The target is Ribonuclease VapC: MGEGFLIDTNILIYYLADAMPEEELPKVEEILRKSFNVSIITKIEFLGWKGHTLEGFEKSKELISFAHVIPLTDEIADIAIELRRKVKVKLPDAVIAATALRHNLTLVTKNVKDFEKIEGLRIYNPFEKVDKRC

The starting design is an antibody Fv: VH: EVQLQQSGVELVRAGSSVKMSCKASGYTDTDNAINWVKQRPGQGLEWIGYNEIGTGATTYNEKFKGKTTLTVDKSSNTAYMQLRSLTSEDSAVYFCARPRRRRNAAYKIYWGQGTTLTVSS VL: DIQMTQIPSSLSASLGDRVSISCRASQDVNDFVNWYQQKPDGTIKLLIYFADNLQSGVPSRFSGSGSGTDYSLTISNLEQEDIATYFCQQFDEIPRTFGGGTKLEIK

Structure prediction before any mutation:
């Protein structure tokens, strides 16, 4: 049973900038090959990022074209509503978390503190291993 | 070791133009943007703009439009910045900076050593 | 343009001390902050990228932290070689902007 993943906006930006931790890059690339899911919110944030260079925007459009973009359905919205009533979470993050919960996906993100209070949400943080391994 | 080699010290008259260079050595990746930064004495750093080596596209800080022209020569792996209509306000150290792009390598930004420009009246 | 307010502008500390430098953005910059070191000879290098990632080859006594609008660089166990000016930079939007710098001296 393969583990499914939902990719957060900053991970995509780090990946295109070649800024992923070297030890974790192989796992991130395997995720992108086998389980490249994003919320519609993530697509909007990623392609709408004001920090893109012109070349970076073109590469971002190409990268996102390989993603399975999960829409904001009524079922996901209902989960996001419950999350926002239970914990203090921004609307974009509530939709991302609800998307992961609805589809039983592990959220790939650096922003663990934004999501750690959400019950049942599995998180993979490629940046958690900042200590030396050699 | 990969380095950015900038052209030497420039002493020029007010009203003239100058063109300085930034050459990458030990590196063949041309897809990265070259950024240019100004540092006046006793002041901080100002971002001038970048030139995308692969496409030739240029984005300028609005403050430097009309003052600067950024170009690249892909065959020599050299970026150029031309400053025109020089005044004493243009006296500064100018840096180039470039991200290193290499598959499966740690993120890096390389900086040139700086080119000192002195504009005389 | 995003303003980066860096505090303090200068700092004097002893060998072995722990110091922190603050950088505040005029709006949320989403962790898109780099920290640079400029040595007295004028050379500049990257220390920290994306708010808290240590550049390869930089001593582990350097660390970055922060989120939103507030970011900091911490240097523990100060050494003589740490005499430099430190700059933060946002790259959440164009134009890129820098903090005003912090000149560190060791007494």
């Amino acid at each position: 049973m393969g583990e499914g993943f939902l990719i957060d906006t900053n991970i995509l930006i780090y990946y295109l900038a070649d800024a992923m931790p070297e030890e974790e890059l192989p796992k991130v690339e395997e995720i992108l090959r086998k389980s490249f899911n994003v919320s519609i919110i993530t697509k909007i944030e990623f392609l709408g990022w004001k920090g893109h260079t012109l070349e970076g925007f073109e590469k971002s459009k190409e990268l996102i074209s390989f993603a399975h973009v999960i829409p904001l359905t009524d079922e996901i919205a209902d989960i996001a509503i419950e999350l926002r009533r239970k914990v203090k979470v921004k609307l974009p993050d509530a939709v991302i978390a609800a998307t992961a919960l609805r589809h039983n996906l592990t959220l790939v993100t650096k922003n663990v503190k934004d999501f750690e209070k959400i019950e049942g949400l599995r998180i993979y943080n490629p940046f958690e291993k900042v200590d030396k391994r050699c | 070791e990969v380095q950015l080699q900038q052209s030497g010290v420039e002493l020029v008259r007010a009203g003239s133009s100058v063109k300085m260079s930034c050459k990458a050595s030990g590196y063949t990746d041309t897809d990265n943007a070259i950024n240019w930064v100004k540092q006046r004495p006793g002041q901080g750093l100002e971002w001038i703009g970048y030139n995308e080596i692969g496409t030739g596209a240029t984005t300028y800080n609005e403050k430097f439009k009309g003052k600067t022209t950024l170009t690249v020569d892909k065959s020599s792996n050299t970026a150029y910045m031309q400053l025109r209509s020089l005044t004493s306000e243009d006296s500064a150290v100018y840096f180039c900076a470039r991200p290193r792009r290499r598959r499966n390598a740690a993120y890096k930004i390389y900086w040139g050593q700086g080119t000192t420009l002195t504009v005389s009246s | 343009d995003i303003q980066m307010t860096q505090i303090p502008s200068s700092l004097s500390a002893s060998l072995g001390d722990r110091v922190s430098i603050s950088c505040r953005a005029s709006q949320d910059v989403n962790d898109f902050v780099n920290w640079y070191q400029q040595k007295p000879d004028g050379t500049i290098k990257l220390l920290i990228y994306f708010a808290d990632n240590l550049q390869s080859g930089v001593p582990s006594r350097f660390s970055g932290s922060g989120s939103g609008t507030d970011y900091s660089l911490t240097i523990s166990n100060l050494e003589q070689e740490d005499i430099a000016t430190y700059f933060c930079q946002q790259f959440d939007e164009i134009p890129r902007t820098f903090g005003g710098g912090t000149k560190l001296e060791i007494k």

The site combines helical residues, including N10, I13, Y14, A17 and E55, with loop residues such as D18, A19, W49 to T53, K110 and F127. Target residues carry no prefix, while H: and L: mark the binder's heavy and light chains, each numbered sequentially. All structures and outcomes are computed, not measured: changes in binding reflect how a structure prediction model rates each interface. Each variant is compared with the working design, the best one so far.

## Variant 1: L:N30 and L:D92

L:N30L with L:D92Y scores far below the working design, here the starting Fv. L:N30 only grazes N10, but L:D92 in CDR-L3 hydrogen-bonds to W49 through both side chain and backbone, and pairs backbones with G51. Tyrosine may disrupt this network, though the model cannot place the variant reliably and neither swap is isolated.

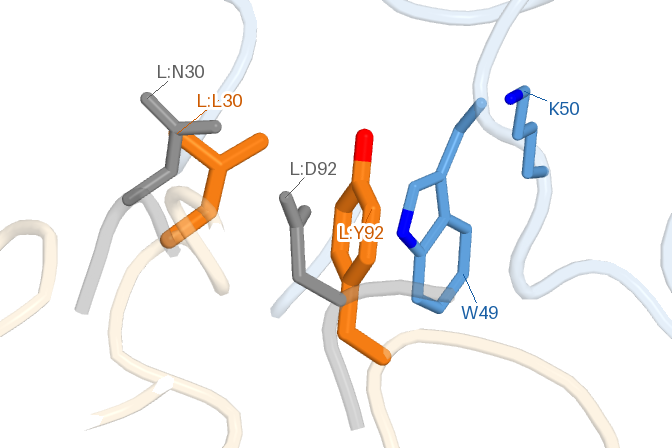
L:D92Y and L:N30L beside W49 and K50, with old side chains gray, new ones orange and target residues blue. These views use one predicted model apiece and draw its polar contacts as dashes; some don't hold up in repeat predictions, and the text doesn't count them.

## Variant 2: H:Y107 and L:D92

Combining H:Y107H and L:D92E makes binding far less likely, by the model. H:Y107 in CDR-H3 originally rests on A17, D18 and A19, and no dependable pose remains for comparison. Glutamate keeps aspartate's charge but adds a carbon, which could misalign the bonding to W49. Either swap may be responsible.

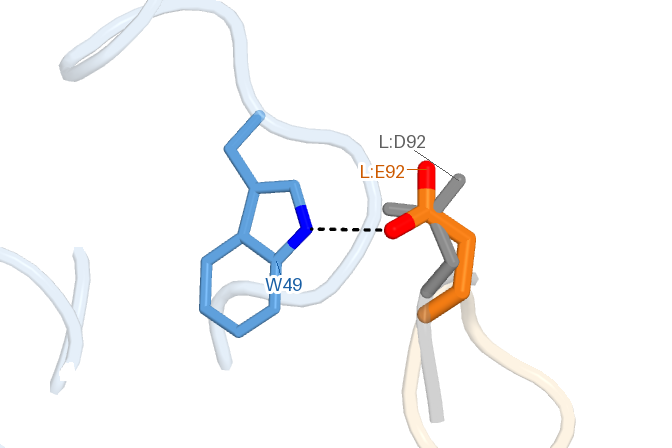
L:D92E beside W49.

## Variant 3: H:Y107 and L:D31

H:Y107D plus L:D31N scores about level with the working design and is not kept. The aspartate loses tyrosine's packing, while L:N31 still just brushes Y14. Neighbouring H:K108 gains a salt bridge and a hydrogen bond to D18, perhaps compensating. L:F50 picks up I13 but loses its backbone bond to K110. The ring at H:107 appears dispensable here.

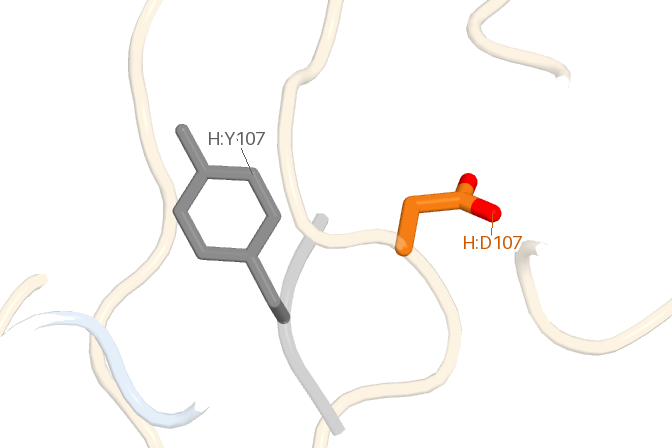
H:Y107D, with the old binder laid onto the new pose and no target residue close enough to draw.

## Variant 4: H:R101 and L:F32

The pair H:R101T and L:F32K falls far below the working design. Threonine cannot reproduce H:R101's salt bridge to D18, and lysine brings charge to where L:F32's ring lies against N10, I13 and W49. Both are plausible costs, but the uncertain pose leaves them unresolved.

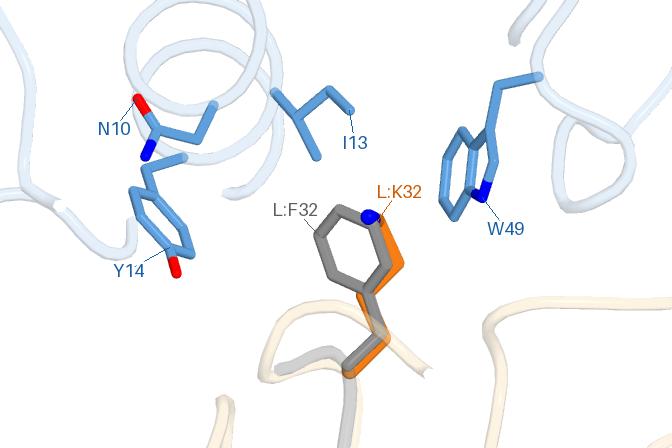
L:F32K among N10, I13, Y14 and W49.

## Variant 5: L:D92

With L:D92W alone, the model finds the Fv far less likely to bind. No convincing arrangement replaces the bonds to W49 and G51. This single swap shows that the position is sensitive, probably because a bulky indole cannot substitute for a short hydrogen-bond acceptor.

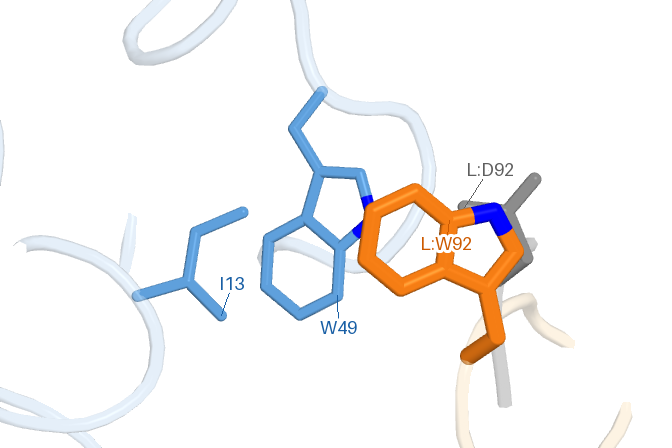
L:D92W near I13 and W49.

## Variant 6: H:Y107 and L:I94

H:Y107F together with L:I94L scores far lower, and its placement is unreliable. Both swaps are conservative: one removes a hydroxyl from the ring against A17 to A19, and the other reshapes a side chain skimming K50 and H52. The contacts do not explain the drop, especially since variant 3 tolerates losing the whole ring.

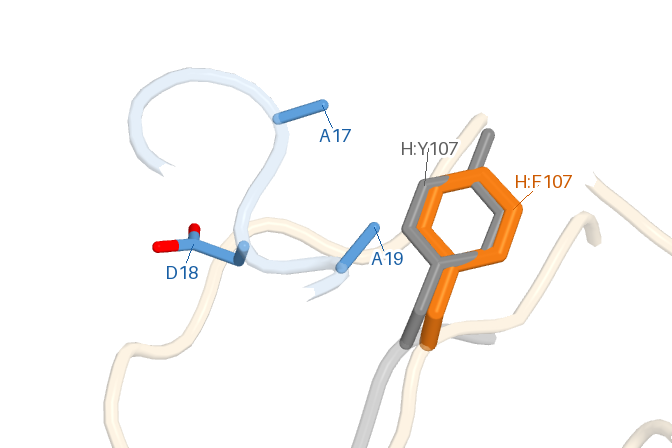
H:Y107F beside A17, D18 and A19.

## Variant 7: H:Y50 and L:D52

Predicted binding hardly moves with H:Y50N and L:D52G, so neither is retained. Asparagine still packs against T53, while glycine forfeits the salt bridge to K110. H:E52 loses its bonds to the L54 and E55 backbone, but H:T59 now bonds to L54 and L:I94 to K50. These new links may offset the losses.

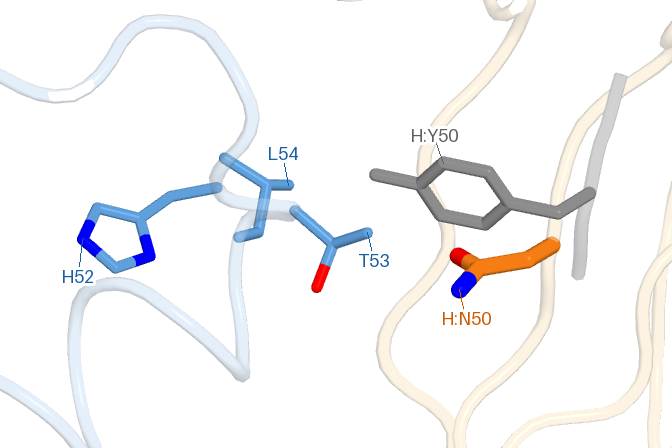
H:Y50N near H52, T53 and L54.

## Variant 8: H:A105 and L:F50

A variant carrying H:A105F and L:F50V lands far below the working design. H:A105 has only glancing contact with D18, whereas L:F50 in CDR-L2 covers Y14 and A19 and bonds to K110 through its backbone. Valine may leave that surface underfilled, or the added phenylalanine may crowd D18. No trustworthy pose settles the question.

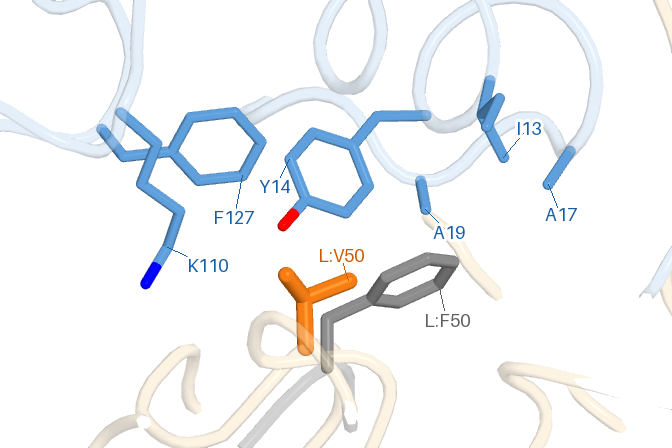
L:F50V with I13, Y14, A17, A19, K110 and F127.

## Variant 9: L:E93

L:E93D leaves the score essentially unchanged and is set aside. The shorter acid lies against K50 just as glutamate does, while H:E52 shifts its packing from E55 to T53. Either length seems acceptable here.

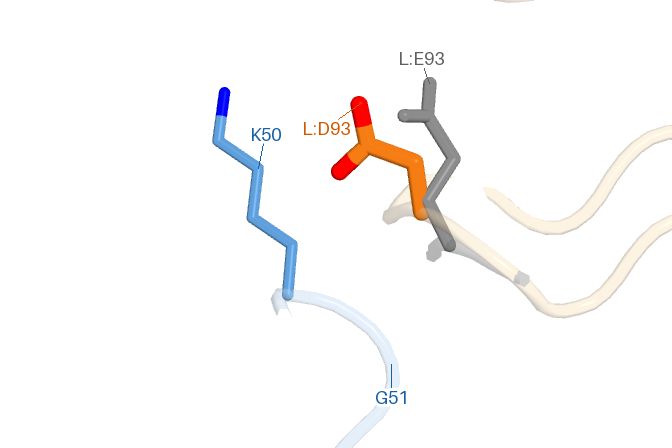
L:E93D beside K50 and G51.

## Variant 10: L:D31 and L:D92

By the model, L:D31N with L:D92E is far less likely to bind. The original light contacts with Y14 and N111, and the bonds to W49 and G51, give way to an uncertain pose. Because variant 3 tolerates L:D31N and variant 2 also contains L:D92E, suspicion falls on the lengthened acid.

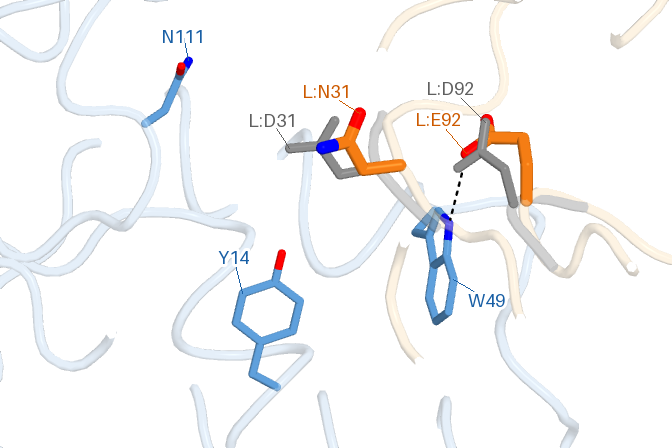
L:D92E and L:D31N with Y14, W49 and N111.

## Variant 11: L:N53

L:N53M scores above the working design and replaces it. Asparagine at this CDR-L2 position packs only against F127, while methionine also reaches Y14, A19 and K110. Its flexible, nonpolar side chain probably suits these rings and aliphatic surfaces better than a short amide. L:F50 gains I13, and the improvement comes despite losing the L:F50 bond to K110 and H:Y107's contact with A19.

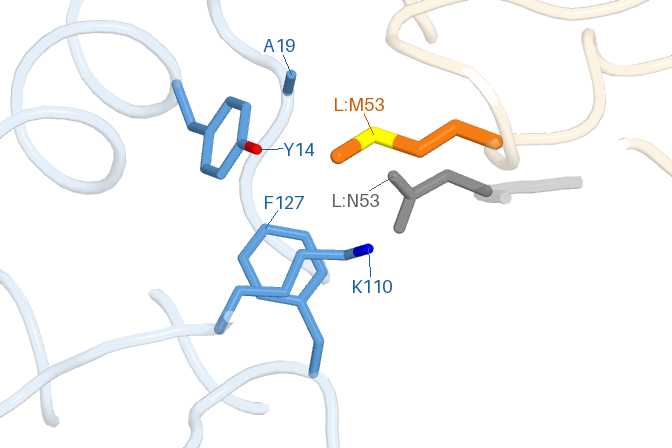
L:N53M among Y14, A19, K110 and F127.

## Variant 12: H:P99 and H:N104

Adding H:P99R and H:N104G makes the design more likely to bind, by the model, and both carry forward. Proline has no consistent target contact, but arginine reaches A17, packing against it and hydrogen-bonding to its backbone. H:G104, like the asparagine, only skims E22 and L25. Elsewhere, H:N32 meets E55 and H:Y107 regains A19. Arginine offers the clearer explanation, although glycine could help CDR-H3 adjust.

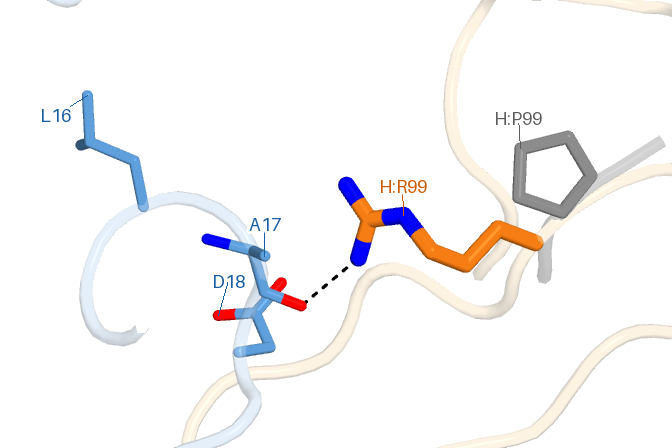
H:P99R beside L16, A17 and D18.

## Variant 13: H:R103

H:R103H scores on a par with the working design, which keeps its arginine. Histidine gives up a salt bridge to E29 and merely grazes D18. Small shifts elsewhere include a backbone bond from L:I94 to K50. The E29 bridge seems to add little, or to be readily compensated.

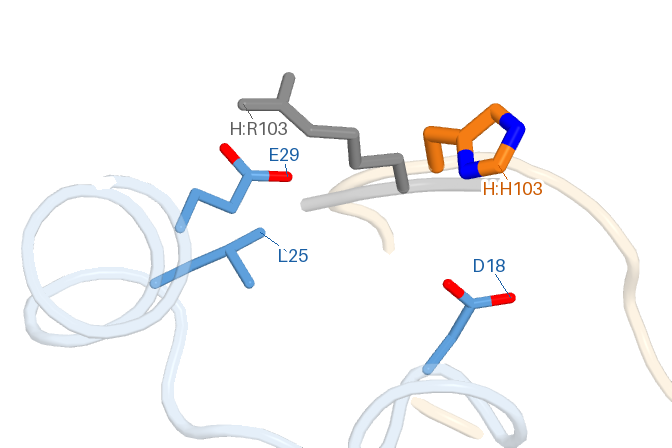
H:R103H with D18, L25 and E29.

## Variant 14: L:E93 and L:I94

L:E93D and L:I94P together score above the working design, and both are adopted. L:D93 turns simple packing into a salt bridge with K50, and L:P94 presses against that lysine where isoleucine hardly reached. H:R101 also regains its bridge to D18, while L:R96 loses its bond to G51. Since L:E93D alone makes no real difference on the earlier background, proline may shape the loop to position the acid, though it is never tested alone.

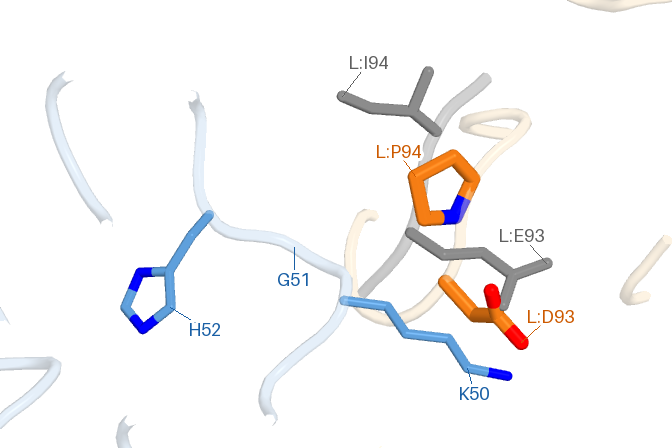
L:E93D and L:I94P beside K50, G51 and H52.

## The resulting design

Variant 14 is the best overall. It carries L:N53M, H:P99R, H:N104G, L:E93D and L:I94P, and scores far above the start with a confidently predicted interface.

Its sequence is: VH: EVQLQQSGVELVRAGSSVKMSCKASGYTDTDNAINWVKQRPGQGLEWIGYNEIGTGATTYNEKFKGKTTLTVDKSSNTAYMQLRSLTSEDSAVYFCARRRRRRGAAYKIYWGQGTTLTVSS VL: DIQMTQIPSSLSASLGDRVSISCRASQDVNDFVNWYQQKPDGTIKLLIYFADMLQSGVPSRFSGSGSGTDYSLTISNLEQEDIATYFCQQFDDPPRTFGGGTKLEIK

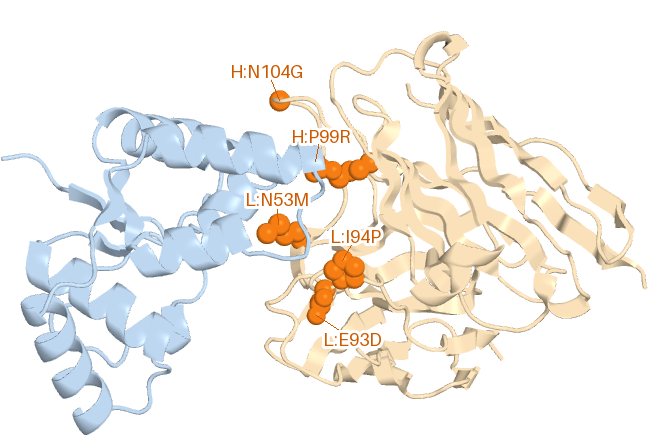
The final complex, with the target pale blue, the binder pale orange and side chains that differ from the start as orange spheres.

## What the target wants

The predictions favor a short acid at L:92, bonded to W49 and G51. Every variant replacing it scores far lower, so avoid bulk or extra length there. They also favor nonpolar cover over I13, Y14, W49 and F127: methionine at L:53 and, on less direct evidence, aromatic rings at L:32 and L:50, where charge and shrinkage respectively look risky.

In CDR-H3, the favored design has arginine at H:99 reaching A17's backbone, accompanied by glycine at H:104, and keeps H:R101 opposite D18. Against K50, it pairs aspartate at L:93 with proline at L:94. H:Y50, H:R103 and L:D52 appear more forgiving, while the evidence at H:Y107 is mixed.